Substitutions in a nanobody against protocadherin gamma-A5

A tyrosine on the first strand of the target, a cadherin domain of protocadherin gamma-A5, presents the only aromatic ring in a site otherwise made of aliphatic, polar and charged residues. None of the nanobodies described here has been made or assayed; their structures and binding are predictions.

Target sequence: TPSEYSVSVPENIPVGTRLLMLTATDPDEGINGKLTYSFRNEEEKISETFQLDSNLGEISTLQSLDYEESRFYLMEVVAQDGGALVASAKVVVTVQDVNDNAPEV

Starting nanobody: EVQLVESGGGLVKPGGSLRLSCAASGFTISDYTMAWFRQAPGKEREFVSAISILGINMYARSVKGRFTISRDNAKNSLYLQMNSLRAEDTAVYYCAASDGLYLPPEDEYYDYWGQGTLVTVSS

Numbering is sequential along each chain and follows no antibody scheme. The tyrosine is target Y5, and binder F47, M58 and P105 gather around it. Binder N57 and Y59 in CDR2, with framework R61, form backbone hydrogen bonds to target S8, S6 and E4, while CDR3 reaches target R18, L20 and M21. Each trial alters the working design, meaning the best so far, and is judged against it.

1. N to P at position 57, applied to the starting nanobody, yields a binder predicted to be looser. The asparagine pairs its backbone with target S8, whereas the proline variant cannot be placed reliably on the target. Proline lacks an amide hydrogen and restricts the backbone, which plausibly suits it poorly to strand pairing. N57 stays.

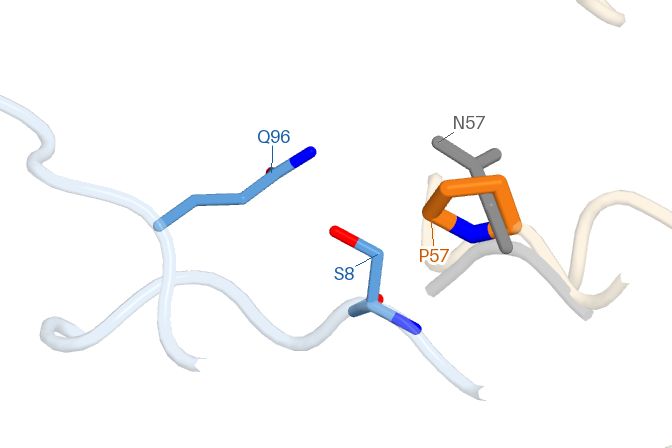
N to P at position 57, laid onto the earlier design's pose, with the old side chain gray, the new one orange and target S8 and Q96 blue. Here and below, any dashes link polar atoms that lie close in one sampled model; the text goes by what most predictions agree on, which may be fewer bonds.

2. If the binder takes on L to I at position 101, its engagement with the target will likely be enhanced. This CDR3 leucine only grazes target R18; isoleucine, which branches closer to the backbone, rests against target M21. Binder Y102 trades packing on M21 for a backbone hydrogen bond to it, and binder M58 loses target L20. A small resettling of the loop may underlie the gain. I101 joins the working design.

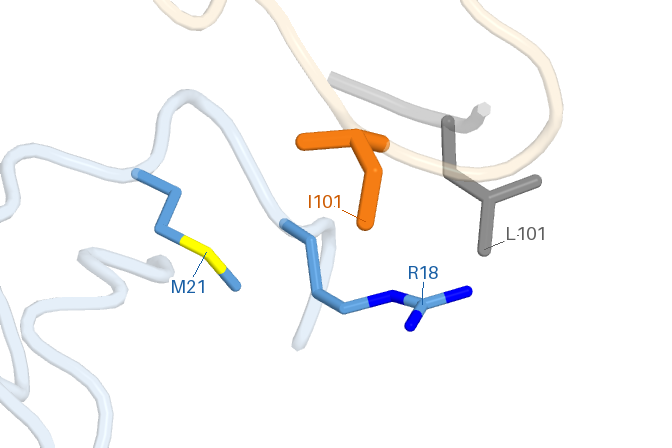
L to I at position 101, with target R18 and M21.

3. With E to R at position 108, the binder may well bind much less avidly. The CDR3 glutamate has only a glancing contact with target T25, too little to explain why the variant finds no dependable binding mode. Reversing the charge might disturb the loop itself. E108 is kept.

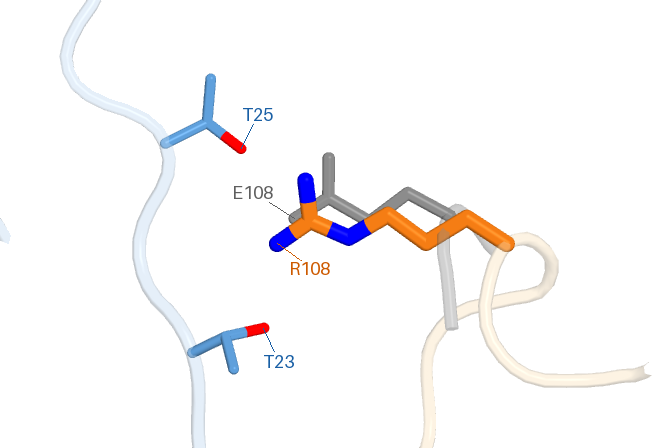
E to R at position 108, with target T23 and T25.

4. With M to Q at position 58 and Y to T at position 59, predicted affinity sinks far below that of the working design. Binder M58 lies against target Y5 and V7, and Y59 pairs with the backbone of target S6; the variant's placement is uncertain. A polar amide may suit that greasy patch badly, but the two effects cannot be separated. Neither substitution is retained.

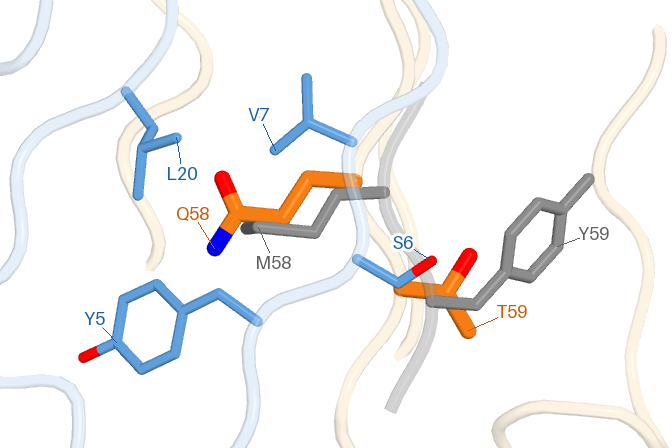
M to Q at position 58 and Y to T at position 59, with target Y5, S6, V7 and L20.

5. I to M at position 56 yields what is expected to be a looser binder. Both CDR2 side chains touch target V9 and L19, so the local contacts do not explain the drop. Farther off, binder Y102 swaps its backbone bond to target M21 for packing, and binder L103 gains a backbone bond to target L19 but leaves L20. Methionine's flexibility may be a cost. I56 remains.

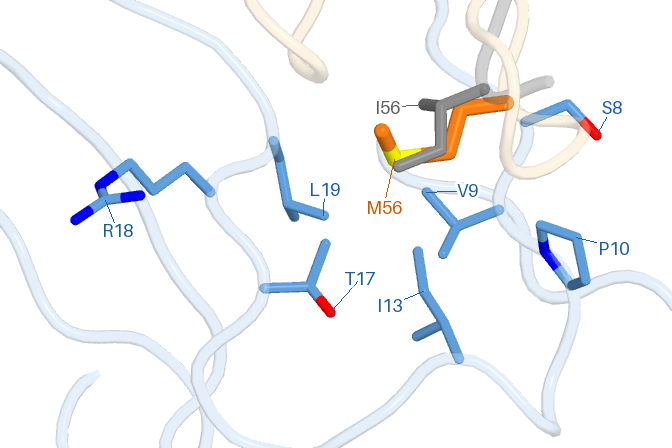
I to M at position 56, with target residues including V9, P10 and L19.

6. If the binder takes on E to M at position 106, its engagement will likely be impaired. The CDR3 glutamate touches target T23 and hydrogen-bonds to its backbone. Methionine contacts target L22 and T23 without that bond. Binder M58 regains target L20, while binder Y102 goes from bonding with target M21 to leaning on it. The added packing apparently fails to repay the lost hydrogen bonds, and the substitution is dropped.

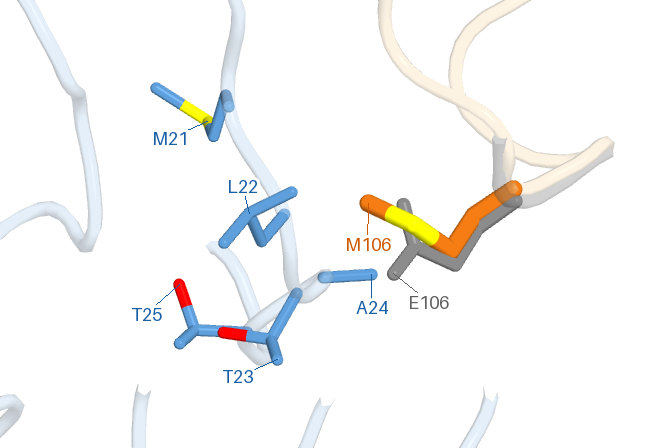
E to M at position 106, with target M21 through T25.

7. With Y to W at position 109, the binder is predicted to hold the target far less avidly. This CDR3 tyrosine both touches and hydrogen-bonds to target T23, and no credible complex emerges with tryptophan. The indole has no hydroxyl and may be too bulky for the space. Y109 stays.

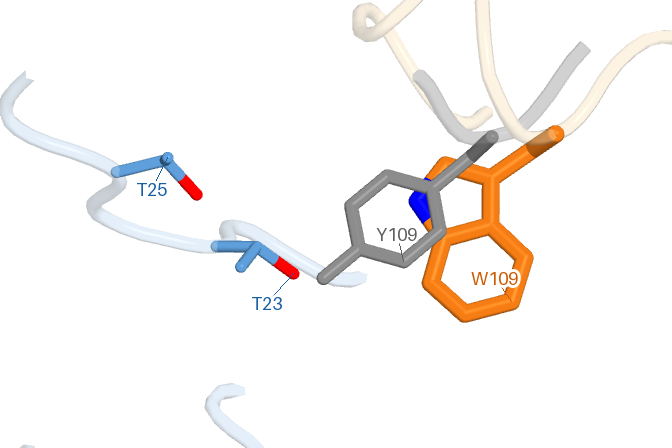
Y to W at position 109, with target T23 and T25.

8. For the variant with N to Y at position 57 and Y to G at position 109, computed affinity falls below that of the working design. Y57 keeps the backbone bond to target S8 and adds packing there, but G109 makes no lasting contact in place of those with target T23. Binder L103 leaves target L20, and binder Y102 exchanges its bond to target M21 for packing. Either substitution could be responsible, and both are set aside.

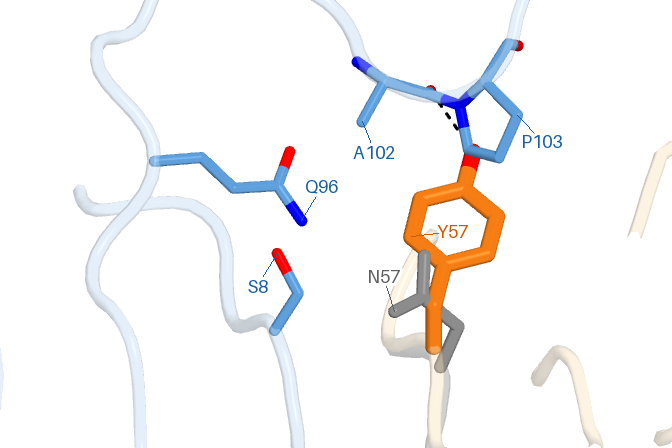
N to Y at position 57, with target S8, Q96, A102 and P103.

9. N to M at position 57 yields a binder modelled as looser. Methionine preserves the backbone pairing with target S8 and also lies against that serine, while binder Y102 loses its backbone bond to target M21. Extra hydrophobic surface seems to earn little beside a small polar residue. The working design is unchanged.

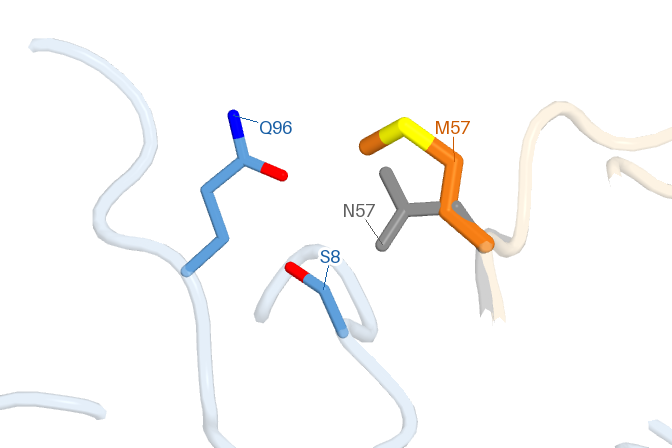
N to M at position 57, with target S8 and Q96.

10. If the binder takes on N to Q at position 57, its engagement is expected to weaken. Glutamine is the same amide with one more methylene, and the backbone bond to target S8 survives. Binder M58 picks up target L20, and binder Y102 touches target M21 instead of bonding to it. That bond also disappears with methionine at 57, hinting at an indirect cost, though the local contacts offer no explanation. N57 is retained.

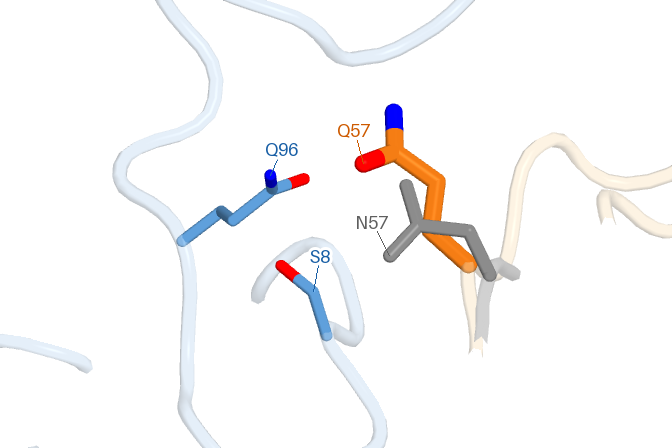
N to Q at position 57, with target S8 and Q96.

11. With P to L at position 105, the binder may well bind far less avidly. This CDR3 proline sits against target Y5 and L22, bridging two segments of the site, and the leucine variant has no trustworthy placement. Since leucine is also hydrophobic, the compact ring or its hold on the backbone is probably what matters. P105 stays.

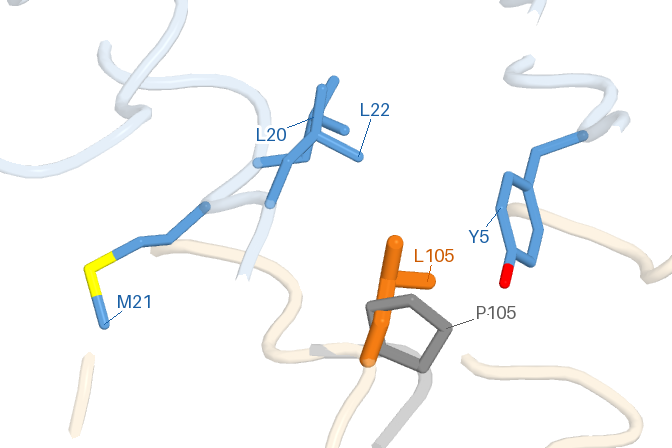
P to L at position 105, with target Y5, L20, M21 and L22.

12. With Y to F at position 102 and E to D at position 108, predicted affinity drops far below that of the working design. Binder Y102 touches target R18 and pairs with the backbone of M21, while binder E108 merely brushes target T25. The variant's contacts cannot be assigned with confidence. Removing a hydroxyl and shortening an acid both look conservative, and this trial cannot apportion the loss between them. Neither is carried forward.

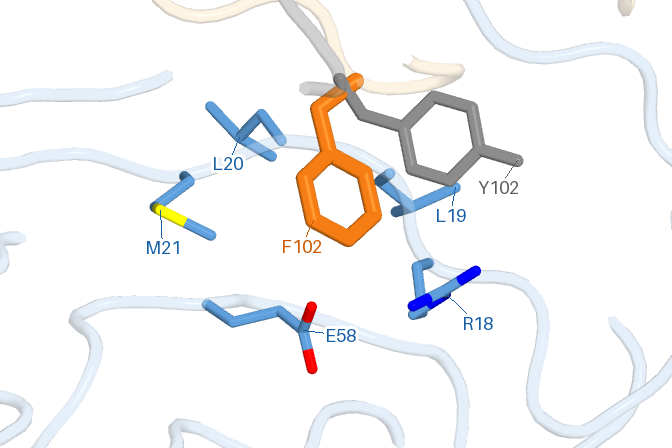
Y to F at position 102, with target R18 through M21 and E58.

13. N to T at position 57 and E to S at position 106, applied together, yield a binder predicted to be looser. The original residues hydrogen-bond to the target backbone at S8 and T23, and the variant settles into no clear pose. Threonine's branching or serine's short reach might be at fault, but neither is tried alone. Both are discarded.

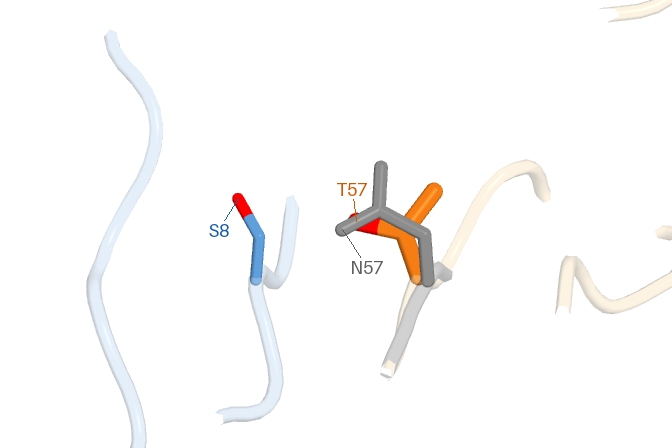
N to T at position 57, with target S8.

14. If the binder takes on P to I at position 104 and E to N at position 106, its engagement will likely be enhanced. Isoleucine settles onto target M21, which proline scarcely reaches, and asparagine hydrogen-bonds to target T23 in place of glutamate's bond to that residue's backbone. Binder I101 gains target R18. Binder Y102 trades its backbone bond to target M21 for packing and gains a hydrogen bond to target E58, while binder Y109 loses its bond to T23. An aliphatic group beside methionine and an amide beside threonine are both plausible matches, so neither takes sole credit. Both enter the working design.

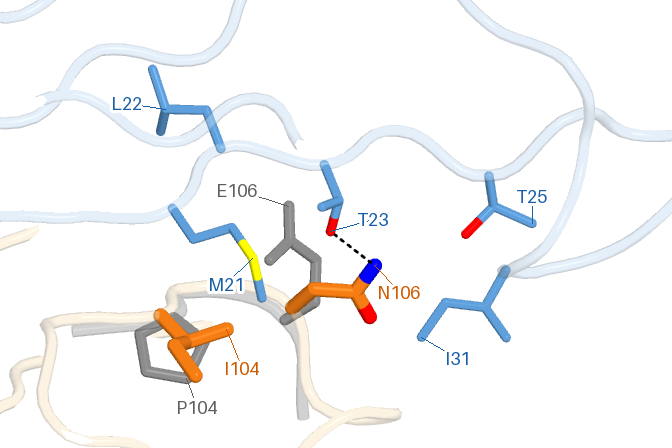
P to I at position 104 and E to N at position 106, with target M21, L22, T23, T25 and I31.

15. With M to R at position 58, the binder is expected to bind much less avidly. Methionine nestles against target Y5 and V7, whereas the arginine variant gives no convincing complex. Burying a charge in this nonpolar patch is probably costly, a reading consistent with the glutamine-containing variant of trial 4. M58 remains.

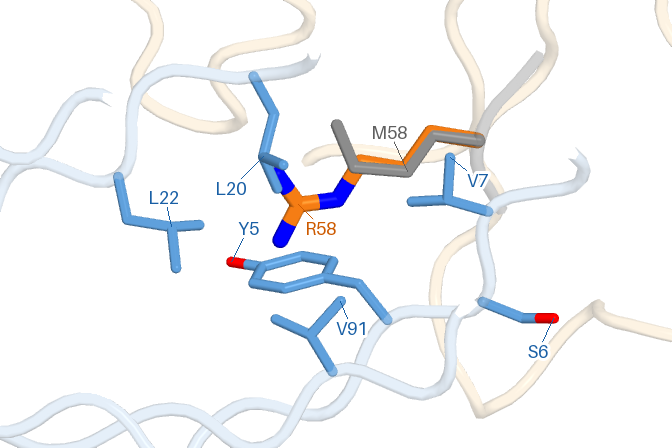
M to R at position 58, laid onto the earlier design's pose, with target residues including Y5, V7, L20 and L22.

16. With I to L at position 101, predicted affinity rises above that of the working design. Both side chains lie against target R18, so their contacts do not account for the gain. This reverses trial 2, but positions 104 and 106 have changed in between, suggesting that the preferred isomer depends on the rest of the loop. L101 is adopted.

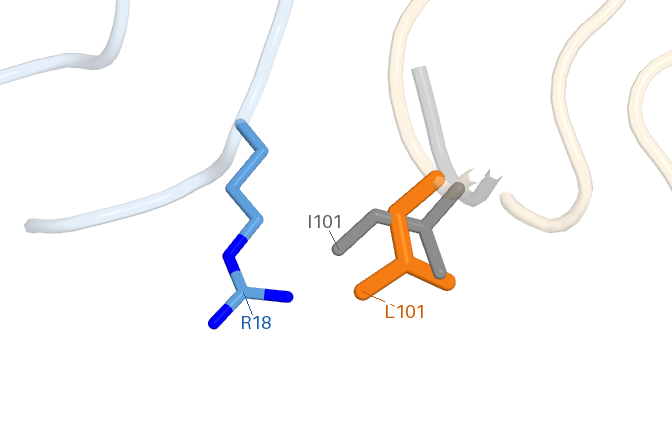
I to L at position 101, with target R18.

The best design overall comes from trial 16 and differs from the start by P to I at position 104 and E to N at position 106. It is predicted to bind far better than the start, with moderate confidence in the modelled interface.

Final nanobody: EVQLVESGGGLVKPGGSLRLSCAASGFTISDYTMAWFRQAPGKEREFVSAISILGINMYARSVKGRFTISRDNAKNSLYLQMNSLRAEDTAVYYCAASDGLYLIPNDEYYDYWGQGTLVTVSS

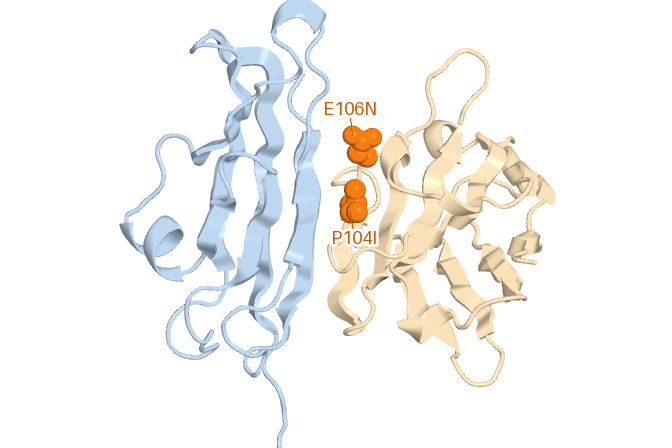
The whole final complex, with the target pale blue, the binder pale orange and the side chains that differ from the start as orange spheres.

Against this target, the predictions favor a binder that holds two segments at once. Along the first, binder positions 57, 59 and 61 pair with the backbone of target S8, S6 and E4, and R61 adds a salt bridge to E4. Asparagine fares best at 57. Target Y5 calls for nonpolar neighbors, supplied by binder F47, M58 and the compact P105.

Along the second segment, the predictions favor a CDR3 that runs from hydrophobic to polar. Binder Y102 covers target R18 through M21 and hydrogen-bonds to target E58, while binder L103 pairs with the backbone of target L19 and M21. Isoleucine at 104 and asparagine at 106 are favored as a pair, meeting target M21 and T23, with binder Y109 resting on both. In that setting, leucine is preferred to isoleucine at 101.

The predictions argue against proline or longer side chains at 57, methionine at 56 or 106, arginine at 58 or 108, leucine at 105 and tryptophan at 109. They also favor caution with residues that hardly meet the target, and a second look at earlier substitutions once their neighbors change.